The target is structural protein P5, or possibly a single domain of it, with the sequence MPPMTRGVRNNNPGNIDYNPRNQWQGQLAPDPAIEKRFARFDTAENGIRALARLILAYRGKDGMPRVGGTGIDTVREVINRWAPGMENDTESYITAVAAGVGAQPNQPIDLRSLQTLTAITVAIIKHENGGVPYSTAVIAEGVRRALS

The starting binder is a 68-residue minibinder with the sequence NFPDYNSEEFRQELKKLLHENPDAFFGLLDAAKKRLSKIDEDSEEGRKLSELIGMHDAVLIETDDSEQ

Folding the sequences together gives this model.
Amino acid sequence: MPPMTRGVRNNNPGNIDYNPRNQWQGQLAPDPAIEKRFARFDTAENGIRALARLILAYRGKDGMPRVGGTGIDTVREVINRWAPGMENDTESYITAVAAGVGAQPNQPIDLRSLQTLTAITVAIIKHENGGVPYSTAVIAEGVRRALS
Amino acid sequence: NFPDYNSEEFRQELKKLLHENPDAFFGLLDAAKKRLSKIDEDSEEGRKLSELIGMHDAVLIETDDSEQ
């Protein structure tokens, strides 16, 4: 049975922070009685889209020195941007996601590859929510929307 | 007192920062996320950091979409 985590309840498995200027596809109006911090989405597919889309946007130019190529293109770089600053917790996160992707933490990966983006999205969902309570079809559709 | 991180004025300032000095843009984002992980998210500072992170995300998505 999948746990009903905060991210699952919100259809926001990446726990993306709400901001009124960010007009995510499918974003619901804020409702502090339900959720005070994170965005809420109308469907799981749109929440997964937002997660995968934000991974792509976070690529930037400021990759860690001596890790991968230009820009963010390794699991270590992605997770350091996604969840910075909790040293032991971040290293554990990096390890878990790298295992889920099937790559070494410092190994270059192609974040625009459908297969790779899907794998890293699933691995982040699993880490953030303690499981992946979505069908393969729901995940695939969310990632497809993010790449469109 | 904390700035209004939801204002149009701040959004424009952050867009300019991303263009002119992306290292500083992402440094601010990383620092905000790191600080928020260490404090009560329901505190005044926690709520303002969440707004700051969300505005960075909004600027990134908007900018990335227009550059495609």

The site combines a target loop, running from Ile16 to Trp24, with a helical face bearing Arg53, Leu54, Ala57 and Tyr58. Around these lie the target's Arg6 and Arg37 and the stretch from Asn80 to Gly85. The binder's third helix spans the loop and the helical face, its second helix reaches target Tyr58, Arg81 and Arg37, and its amino-terminal region meets target Asn19 to Arg21. Every structure and every effect on binding described here comes from computation rather than experiment. Each design edits the binder and is compared with the baseline, the best design up to that point, which is initially the starting sequence.

The first design pairs p.Phe26Lys with p.Ile61Val, and the modelled interaction gets weaker. Binder Lys26 still lies against target Arg81, as the phenylalanine did, and also reaches target Asp62, but it puts a positive charge beside an arginine. One carbon shorter than isoleucine, binder Val61 keeps target Trp24 and Leu54 but loses Arg53. Binder Lys33 also loses its hydrogen bond to target Tyr58. Either edit could be responsible.

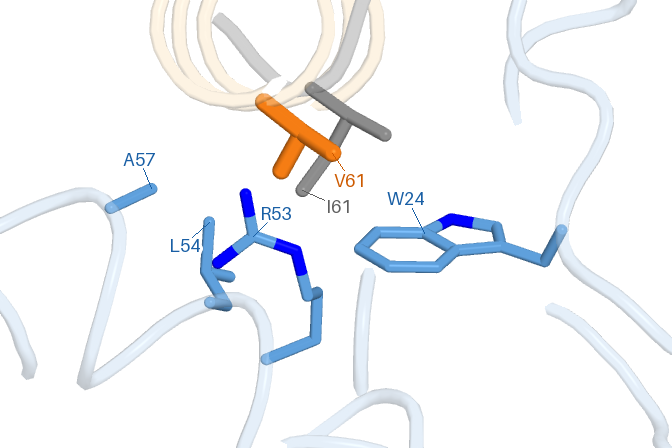
The edit p.Ile61Val near target Trp24, Arg53, Leu54 and Ala57, with the old side chain gray, the new one orange and target residues blue. The close-ups each come from a single predicted structure, whose polar contacts are dashed; only those that persist from model to model count as bonds in the text.

Introducing p.Glu8Trp and p.Gly54Lys is predicted to destabilize the complex severely. The binder cannot be placed reliably, so its new contacts are unknown. Previously, binder Glu8 formed a salt bridge with target Arg21, and binder Gly54 grazed target Asp17, Tyr18, Asn19 and Asn22. A glycine so near the loop may leave no room for lysine, although the tryptophan could also contribute.

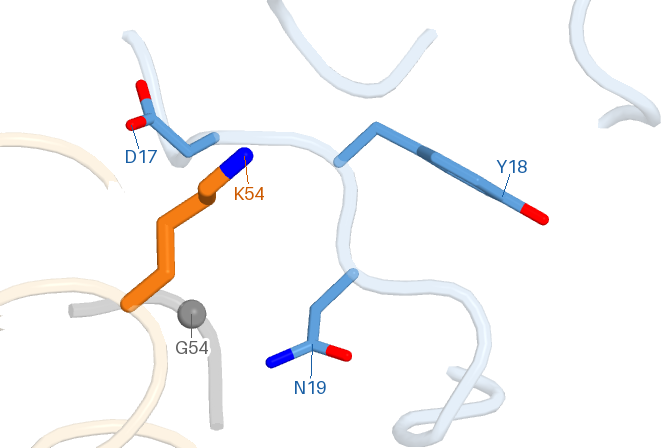
The edit p.Gly54Lys with target Asp17, Tyr18 and Asn19.

With p.Tyr5Leu and p.Asp23Glu, the modelled interaction is essentially unchanged. Binder position 5 only brushes target Asn19 with either side chain, and neither acid at position 23 makes a lasting contact. Such peripheral side chains probably matter little, and the baseline stays.

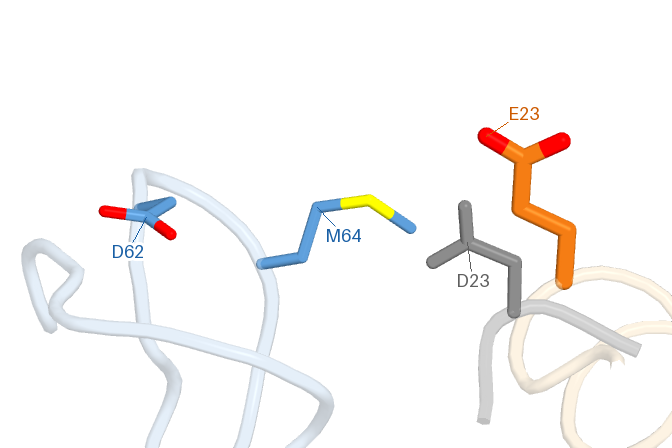
The edit p.Asp23Glu with target Asp62 and Met64.

The combination of p.Glu8Val and p.Leu36Ala is predicted to leave stability about the same. Binder Val8 gives up the salt bridge to target Arg21, and binder Ala36 retains little of the leucine's contact with target Arg37. Both contacts appear dispensable here, though relief of the like-charge approach between binder Arg11 and target Arg21 may offset some loss. Neither edit is kept.

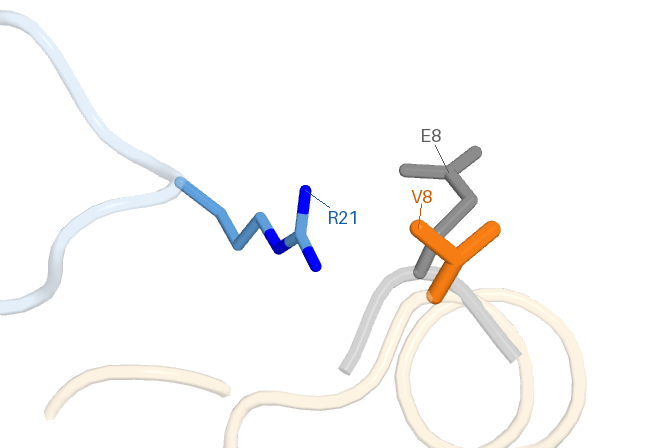
The edit p.Glu8Val beside target Arg21.

The modelled interaction weakens with p.Leu29Trp and p.Leu36Gln. The larger ring of binder Trp29 keeps the contact with target Tyr58 and extends to Arg81, while binder Gln36 still rests on target Arg37. However, binder Lys33 and Asp57 both lose their hydrogen bonds to target Tyr58. The added bulk may disturb the polar partners of this tyrosine, although its effect cannot be separated from that of the glutamine.

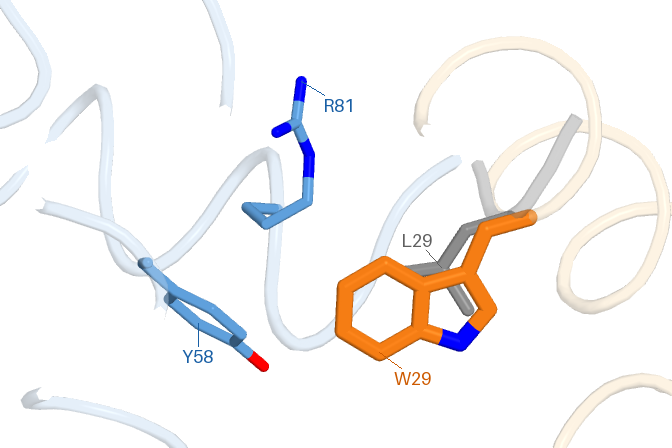
The edit p.Leu29Trp with target Tyr58 and Arg81.

Together, p.Ala58Lys and p.Leu60Trp make the modelled interaction much weaker. Binder Lys58 keeps the alanine's contacts with target Arg21 and Asn22 and adds a hydrogen bond to the Arg21 backbone. Binder Trp60 covers target Ala57 as well as Tyr58. Yet target Tyr58 loses its packing with binder Leu29 and its hydrogen bonds to binder Lys33 and Asp57. Two large side chains seem to gain local contacts at the expense of the established fit.

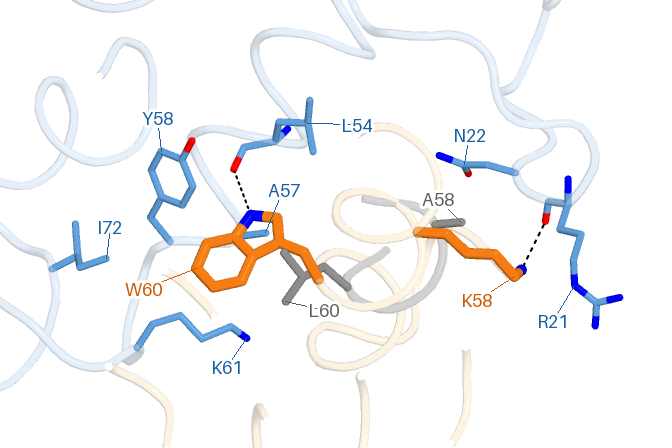
The edits p.Leu60Trp and p.Ala58Lys with target Arg21, Asn22, Leu54, Ala57 and Tyr58.

The design carrying p.Asn6Glu and p.Phe26Tyr is predicted to stabilize the complex. Binder Glu6 loses the asparagine's hydrogen bond to target Asn19 but keeps the contact with Pro20 and the backbone hydrogen bond to Arg21, while binder Tyr5 gains a backbone hydrogen bond to target Asn19. Binder Tyr26 lies against target Arg81 as the phenylalanine did, and binder Arg11 no longer brings its charge close to target Arg21. An extra acid near that arginine, or a more polar ring at the other, could be helpful. Both edits enter the baseline.

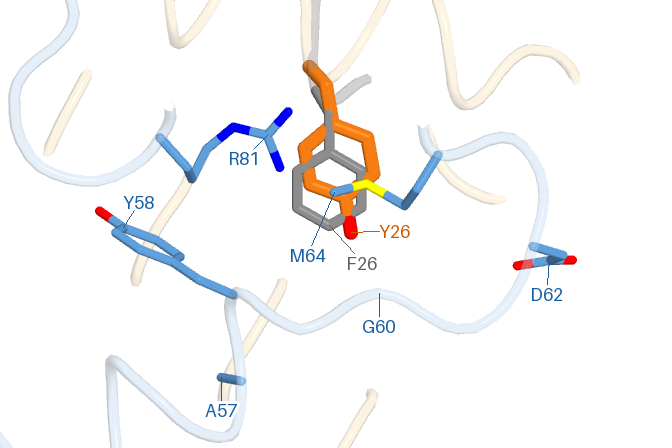
The edit p.Phe26Tyr with target Tyr58, Asp62, Met64 and Arg81.

On this baseline, p.Glu8Leu with p.Leu36His gives a weaker modelled interaction. Binder Leu8 exchanges the salt bridge to target Arg21 for simple packing, and binder His36 makes only slight contact with target Arg37. Binder Glu41 stops packing against that arginine, and binder Glu67 loses a salt bridge to target Lys61. Since valine and alanine were tolerated at the edited positions, these secondary losses may matter more than the direct ones.

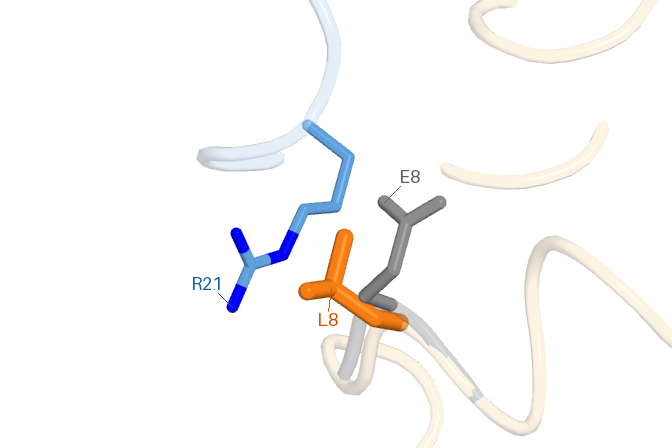
The edit p.Glu8Leu beside target Arg21.

Little changes in the modelled interaction with p.Lys34Thr and p.Glu41Asp. Binder Thr34 touches target Gly85 as the lysine did, and binder Asp41 preserves the salt bridges to target Arg6 and Arg37. Binder Asp42 gains a salt bridge to target Lys36, while binder Glu67 loses its own to target Lys61. Either acid seems adequate at position 41, and the baseline is retained.

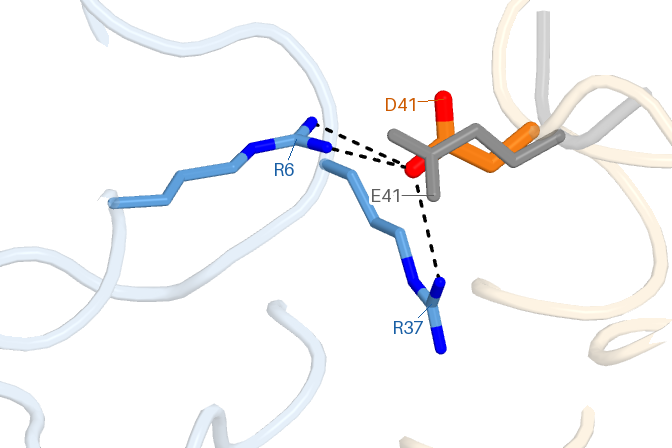
The edit p.Glu41Asp with target Arg6 and Arg37.

The edits p.Asp57Glu and p.Ile61Val are predicted to destabilize the complex. Binder Glu57 still touches target Leu54 and hydrogen-bonds to Tyr58, but no longer packs against that tyrosine. Binder Val61 retains only target Trp24, losing Arg53 and Leu54. Both edits are chemically conservative, which suggests that side-chain length matters on this face.

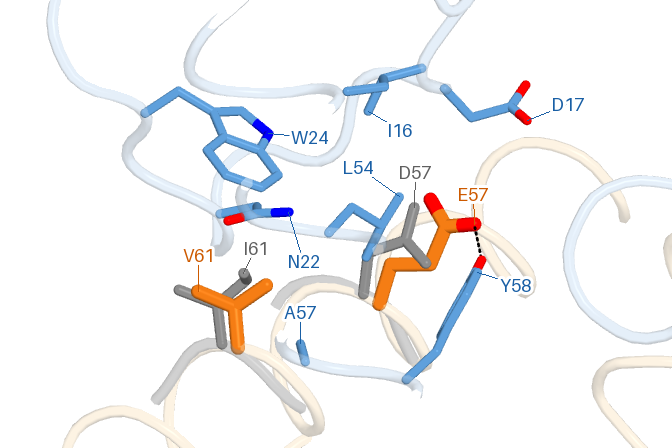
The edits p.Asp57Glu and p.Ile61Val with target Trp24, Leu54, Ala57 and Tyr58.

When p.Glu8Gln accompanies p.Asp30Phe, the modelled interaction gets weaker. Each edit removes a salt bridge: binder Gln8 hardly reaches target Arg21, and binder Phe30 keeps target Pro84 but cannot pair with Arg81. The bridge from position 8 was given up earlier without evident cost, making the acid at position 30 the likelier loss.

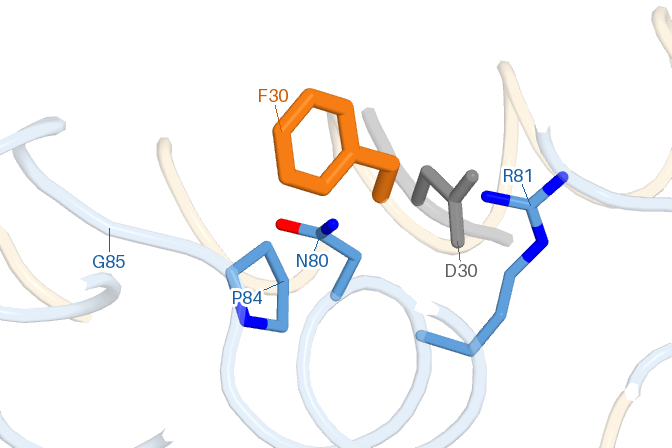
The edit p.Asp30Phe with target Asn80, Arg81, Pro84 and Gly85.

Combining p.Gly54Arg with p.Ala58Leu is predicted to destabilize the complex greatly. Binder Arg54 packs against target Asn19 and forms a backbone hydrogen bond with it, where glycine made only light contact. Binder Leu58 meets target Arg21 and Asn22, as alanine did. The binder shifts, however, so that its Tyr5 loses the backbone hydrogen bond to target Asn19 and its Glu6 leaves target Pro20. The small original residues probably let the third helix sit close to the loop.

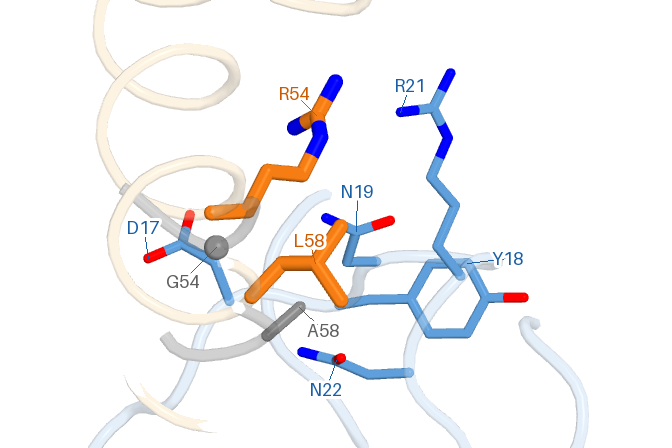
The edits p.Gly54Arg and p.Ala58Leu with target Asp17, Tyr18, Asn19, Arg21 and Asn22.

With p.Glu6Asp and p.Leu36Phe, the modelled interaction becomes far weaker. Binder Asp6 keeps the glutamate's contacts and adds a hydrogen bond to target Asn19, while binder Phe36 stays against target Arg37. Elsewhere, binder Tyr5 loses its backbone hydrogen bond to target Asn19, binder Asp30 leaves target Pro84, and binder Ser50 no longer packs against target Arg37. These scattered changes do not readily explain so large an effect.

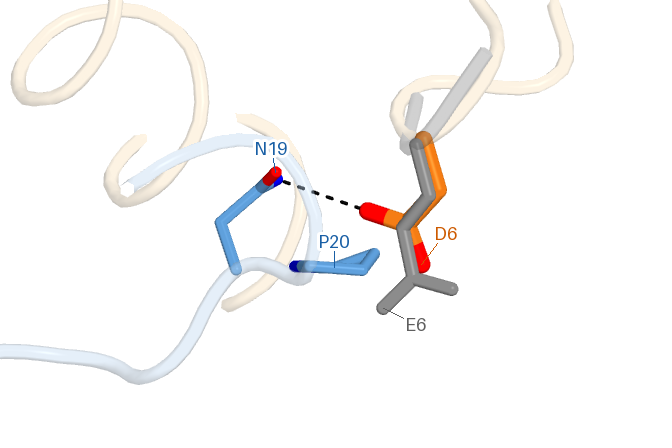
The edit p.Glu6Asp with target Asn19 and Pro20.

A design bearing p.Leu36Gln and p.Asp57Glu is predicted to destabilize the complex. Binder Gln36 remains on target Arg37, but binder Glu57 again keeps the hydrogen bond to target Tyr58 without packing against it. Binder Leu29 also loses that tyrosine, and binder Asp30 loses target Pro84. The recurring change suggests that the shorter acid fits better, although glutamate is never tested alone at this position.

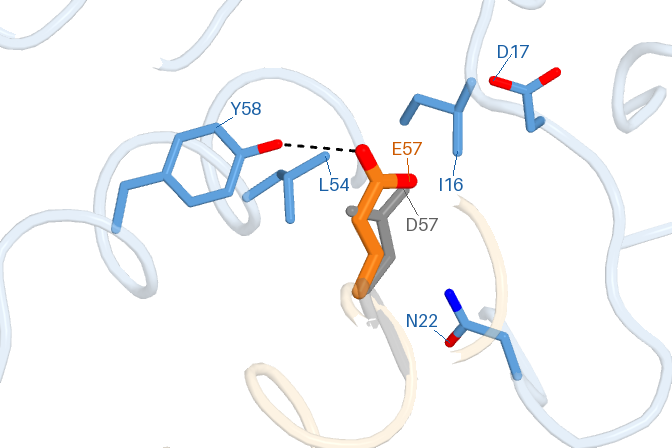
The edit p.Asp57Glu with target Asp17, Asn22, Leu54 and Tyr58.

The pair p.Met55Thr and p.Asp65Glu weakens the modelled interaction. The binder's flexible methionine lay across target Asn19 and Arg21, whereas its Thr55 offers only a hydrogen bond to Asn19. Binder Tyr5 and Glu51 both lose their backbone hydrogen bonds to that asparagine. Binder Glu65, despite its charge, does not preserve the aspartate's salt bridge to target Arg53. Either set of losses could account for the result.

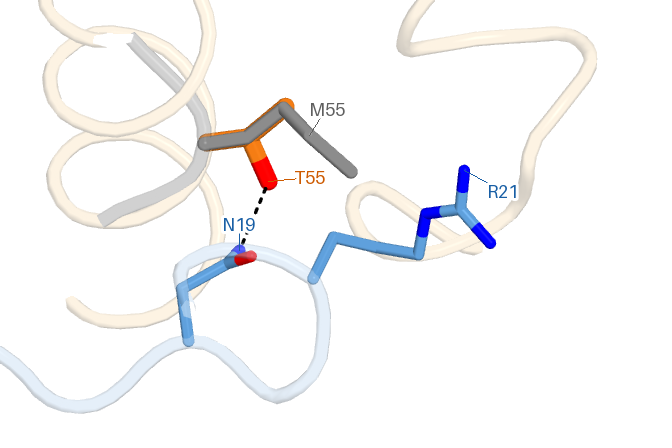
The edit p.Met55Thr with target Asn19 and Arg21.

Introducing p.Glu8Met with p.Ser50Asp is predicted to destabilize the complex sharply. Binder Met8 packs against target Arg21 in place of the salt bridge. Binder Asp50 gains a salt bridge to target Arg37, but replaces the serine's hydrogen bond to target Asp17 with a close approach of two negative charges. Binder Asp57 now also lies near that target acid. Repulsion is the likeliest explanation, given the earlier tolerance of an uncharged residue at position 8.

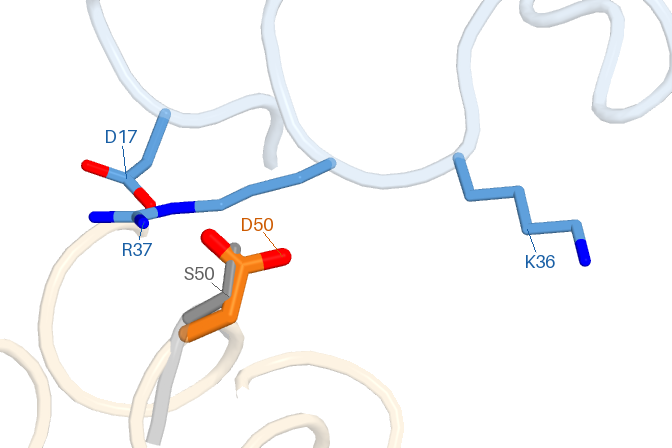
The edit p.Ser50Asp with target Asp17, Lys36 and Arg37.

With p.Arg11Lys and p.Asp64Tyr, the modelled interaction gets stronger. Binder Lys11 largely withdraws from target Arg21, which the arginine had touched. Binder Tyr64 gives up the aspartate's salt bridges to target Arg53 and Lys61, but keeps packing against Arg53 and extends over Leu56 and Ala57. Covering this nonpolar patch plausibly outweighs the lost charge pairs, though the lysine may contribute too. Both edits are carried forward into the baseline.

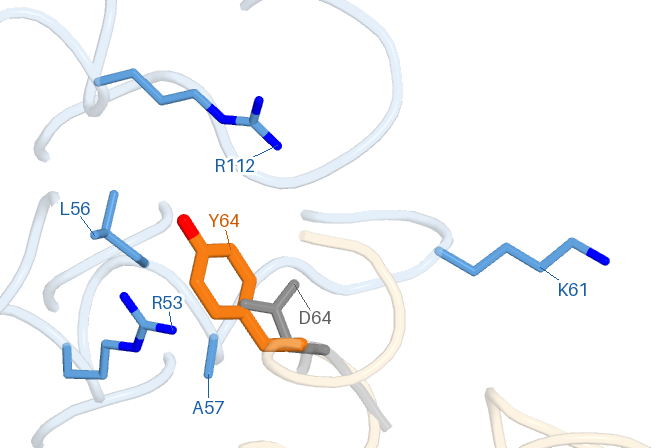
The edit p.Asp64Tyr with target Arg53, Leu56, Ala57, Lys61 and Arg112.

Adding p.Glu6Phe and p.Ile61Val to that baseline is predicted to destabilize the complex. Binder Phe6 keeps the glutamate's contacts and spreads onto target Tyr18 and Asn19. Binder Val61 again holds only target Trp24, and binder Tyr64 moves from target Arg53 and Leu56 toward Gly60 and Lys61. All three designs containing this valine are predicted to be weaker, which implicates it without isolating it.

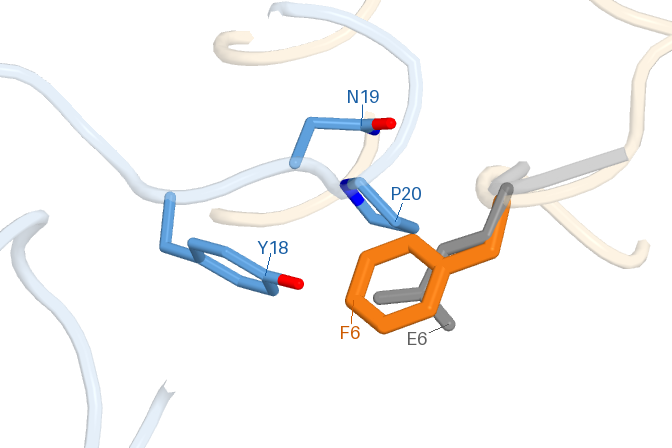
The edit p.Glu6Phe with target Tyr18, Asn19 and Pro20.

The modelled interaction gets weaker with p.Glu6Leu and p.Ala58Gly. Binder Leu6 reproduces the glutamate's contacts without its charge. Binder Gly58 loses target Arg21 and scarcely reaches Asn22. Binder Gly54 gains a backbone hydrogen bond to target Asn22, but binder Tyr5 loses its bond to target Asn19 and binder Asp57 no longer packs against target Tyr58. The alanine may supply just enough bulk, while also favoring a helix more than glycine does.

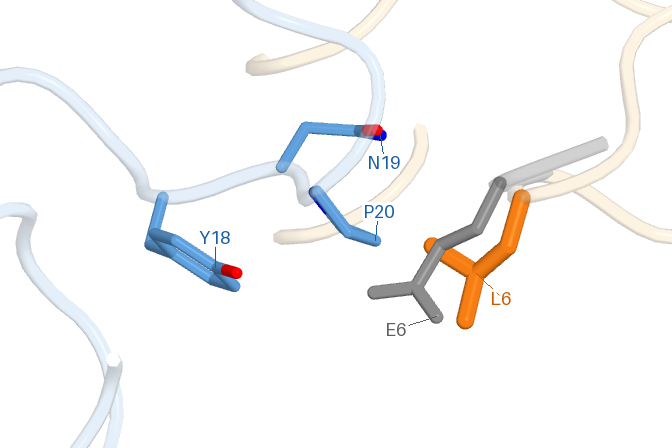
The edit p.Glu6Leu with target Tyr18, Asn19 and Pro20.

The best design overall carries p.Asn6Glu, p.Arg11Lys, p.Phe26Tyr and p.Asp64Tyr. Its modelled interaction is much stronger than that of the starting binder, and its interface is predicted with confidence. Its sequence is NFPDYESEEFKQELKKLLHENPDAFYGLLDAAKKRLSKIDEDSEEGRKLSELIGMHDAVLIETYDSEQ

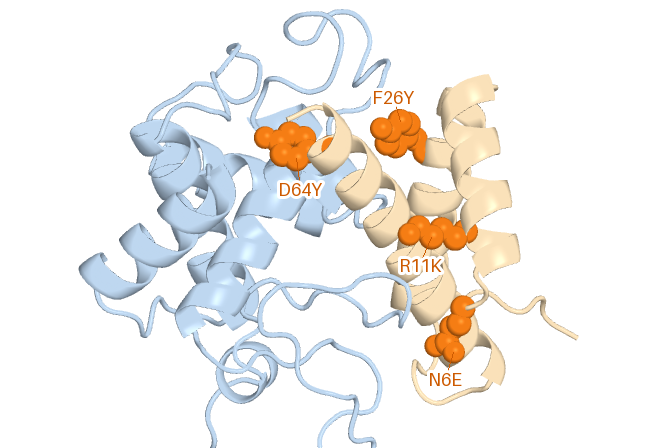
The whole final complex, with the target pale blue, the binder pale orange and side chains that differ from the start shown as orange spheres.

Because the edits come in pairs, preferences at single positions remain inferences. The predictions favor a closely fitted third helix as the core of the interface. Against the target's loop, the binder is best served by Gly54 and Ala58, with Met55 across target Asn19 and Arg21 and a neutral hydrogen-bond donor, Ser50, facing target Asp17. On the helical face, they favor binder Ile61 against target Trp24, Arg53 and Leu54, and an aromatic Tyr64 over target Leu56 and Ala57. Target Tyr58 appears to suit the binder's moderately sized Leu29 and Leu60, with hydrogen bonds from its Lys33 and short Asp57.

Around this core, the predictions favor binder acids facing target arginines: Asp30 for Arg81, Asp65 for Arg53, and either acid at position 41 for Arg6 and Arg37. The binder's Glu6 and Tyr26 are favored as a pair, while its positions 5, 23 and 34 tolerate the changes tried. The predictions disfavor large side chains at binder positions 54 and 58, glycine at 58, tryptophan at 29 or 60, valine at 61 and an acid at 50. At position 36, alanine is tolerated but no polar or aromatic replacement appears in a favored design. Throughout, a new contact tends to be of little predicted value when it disturbs the fit around target Tyr58 or the loop at target Asn19.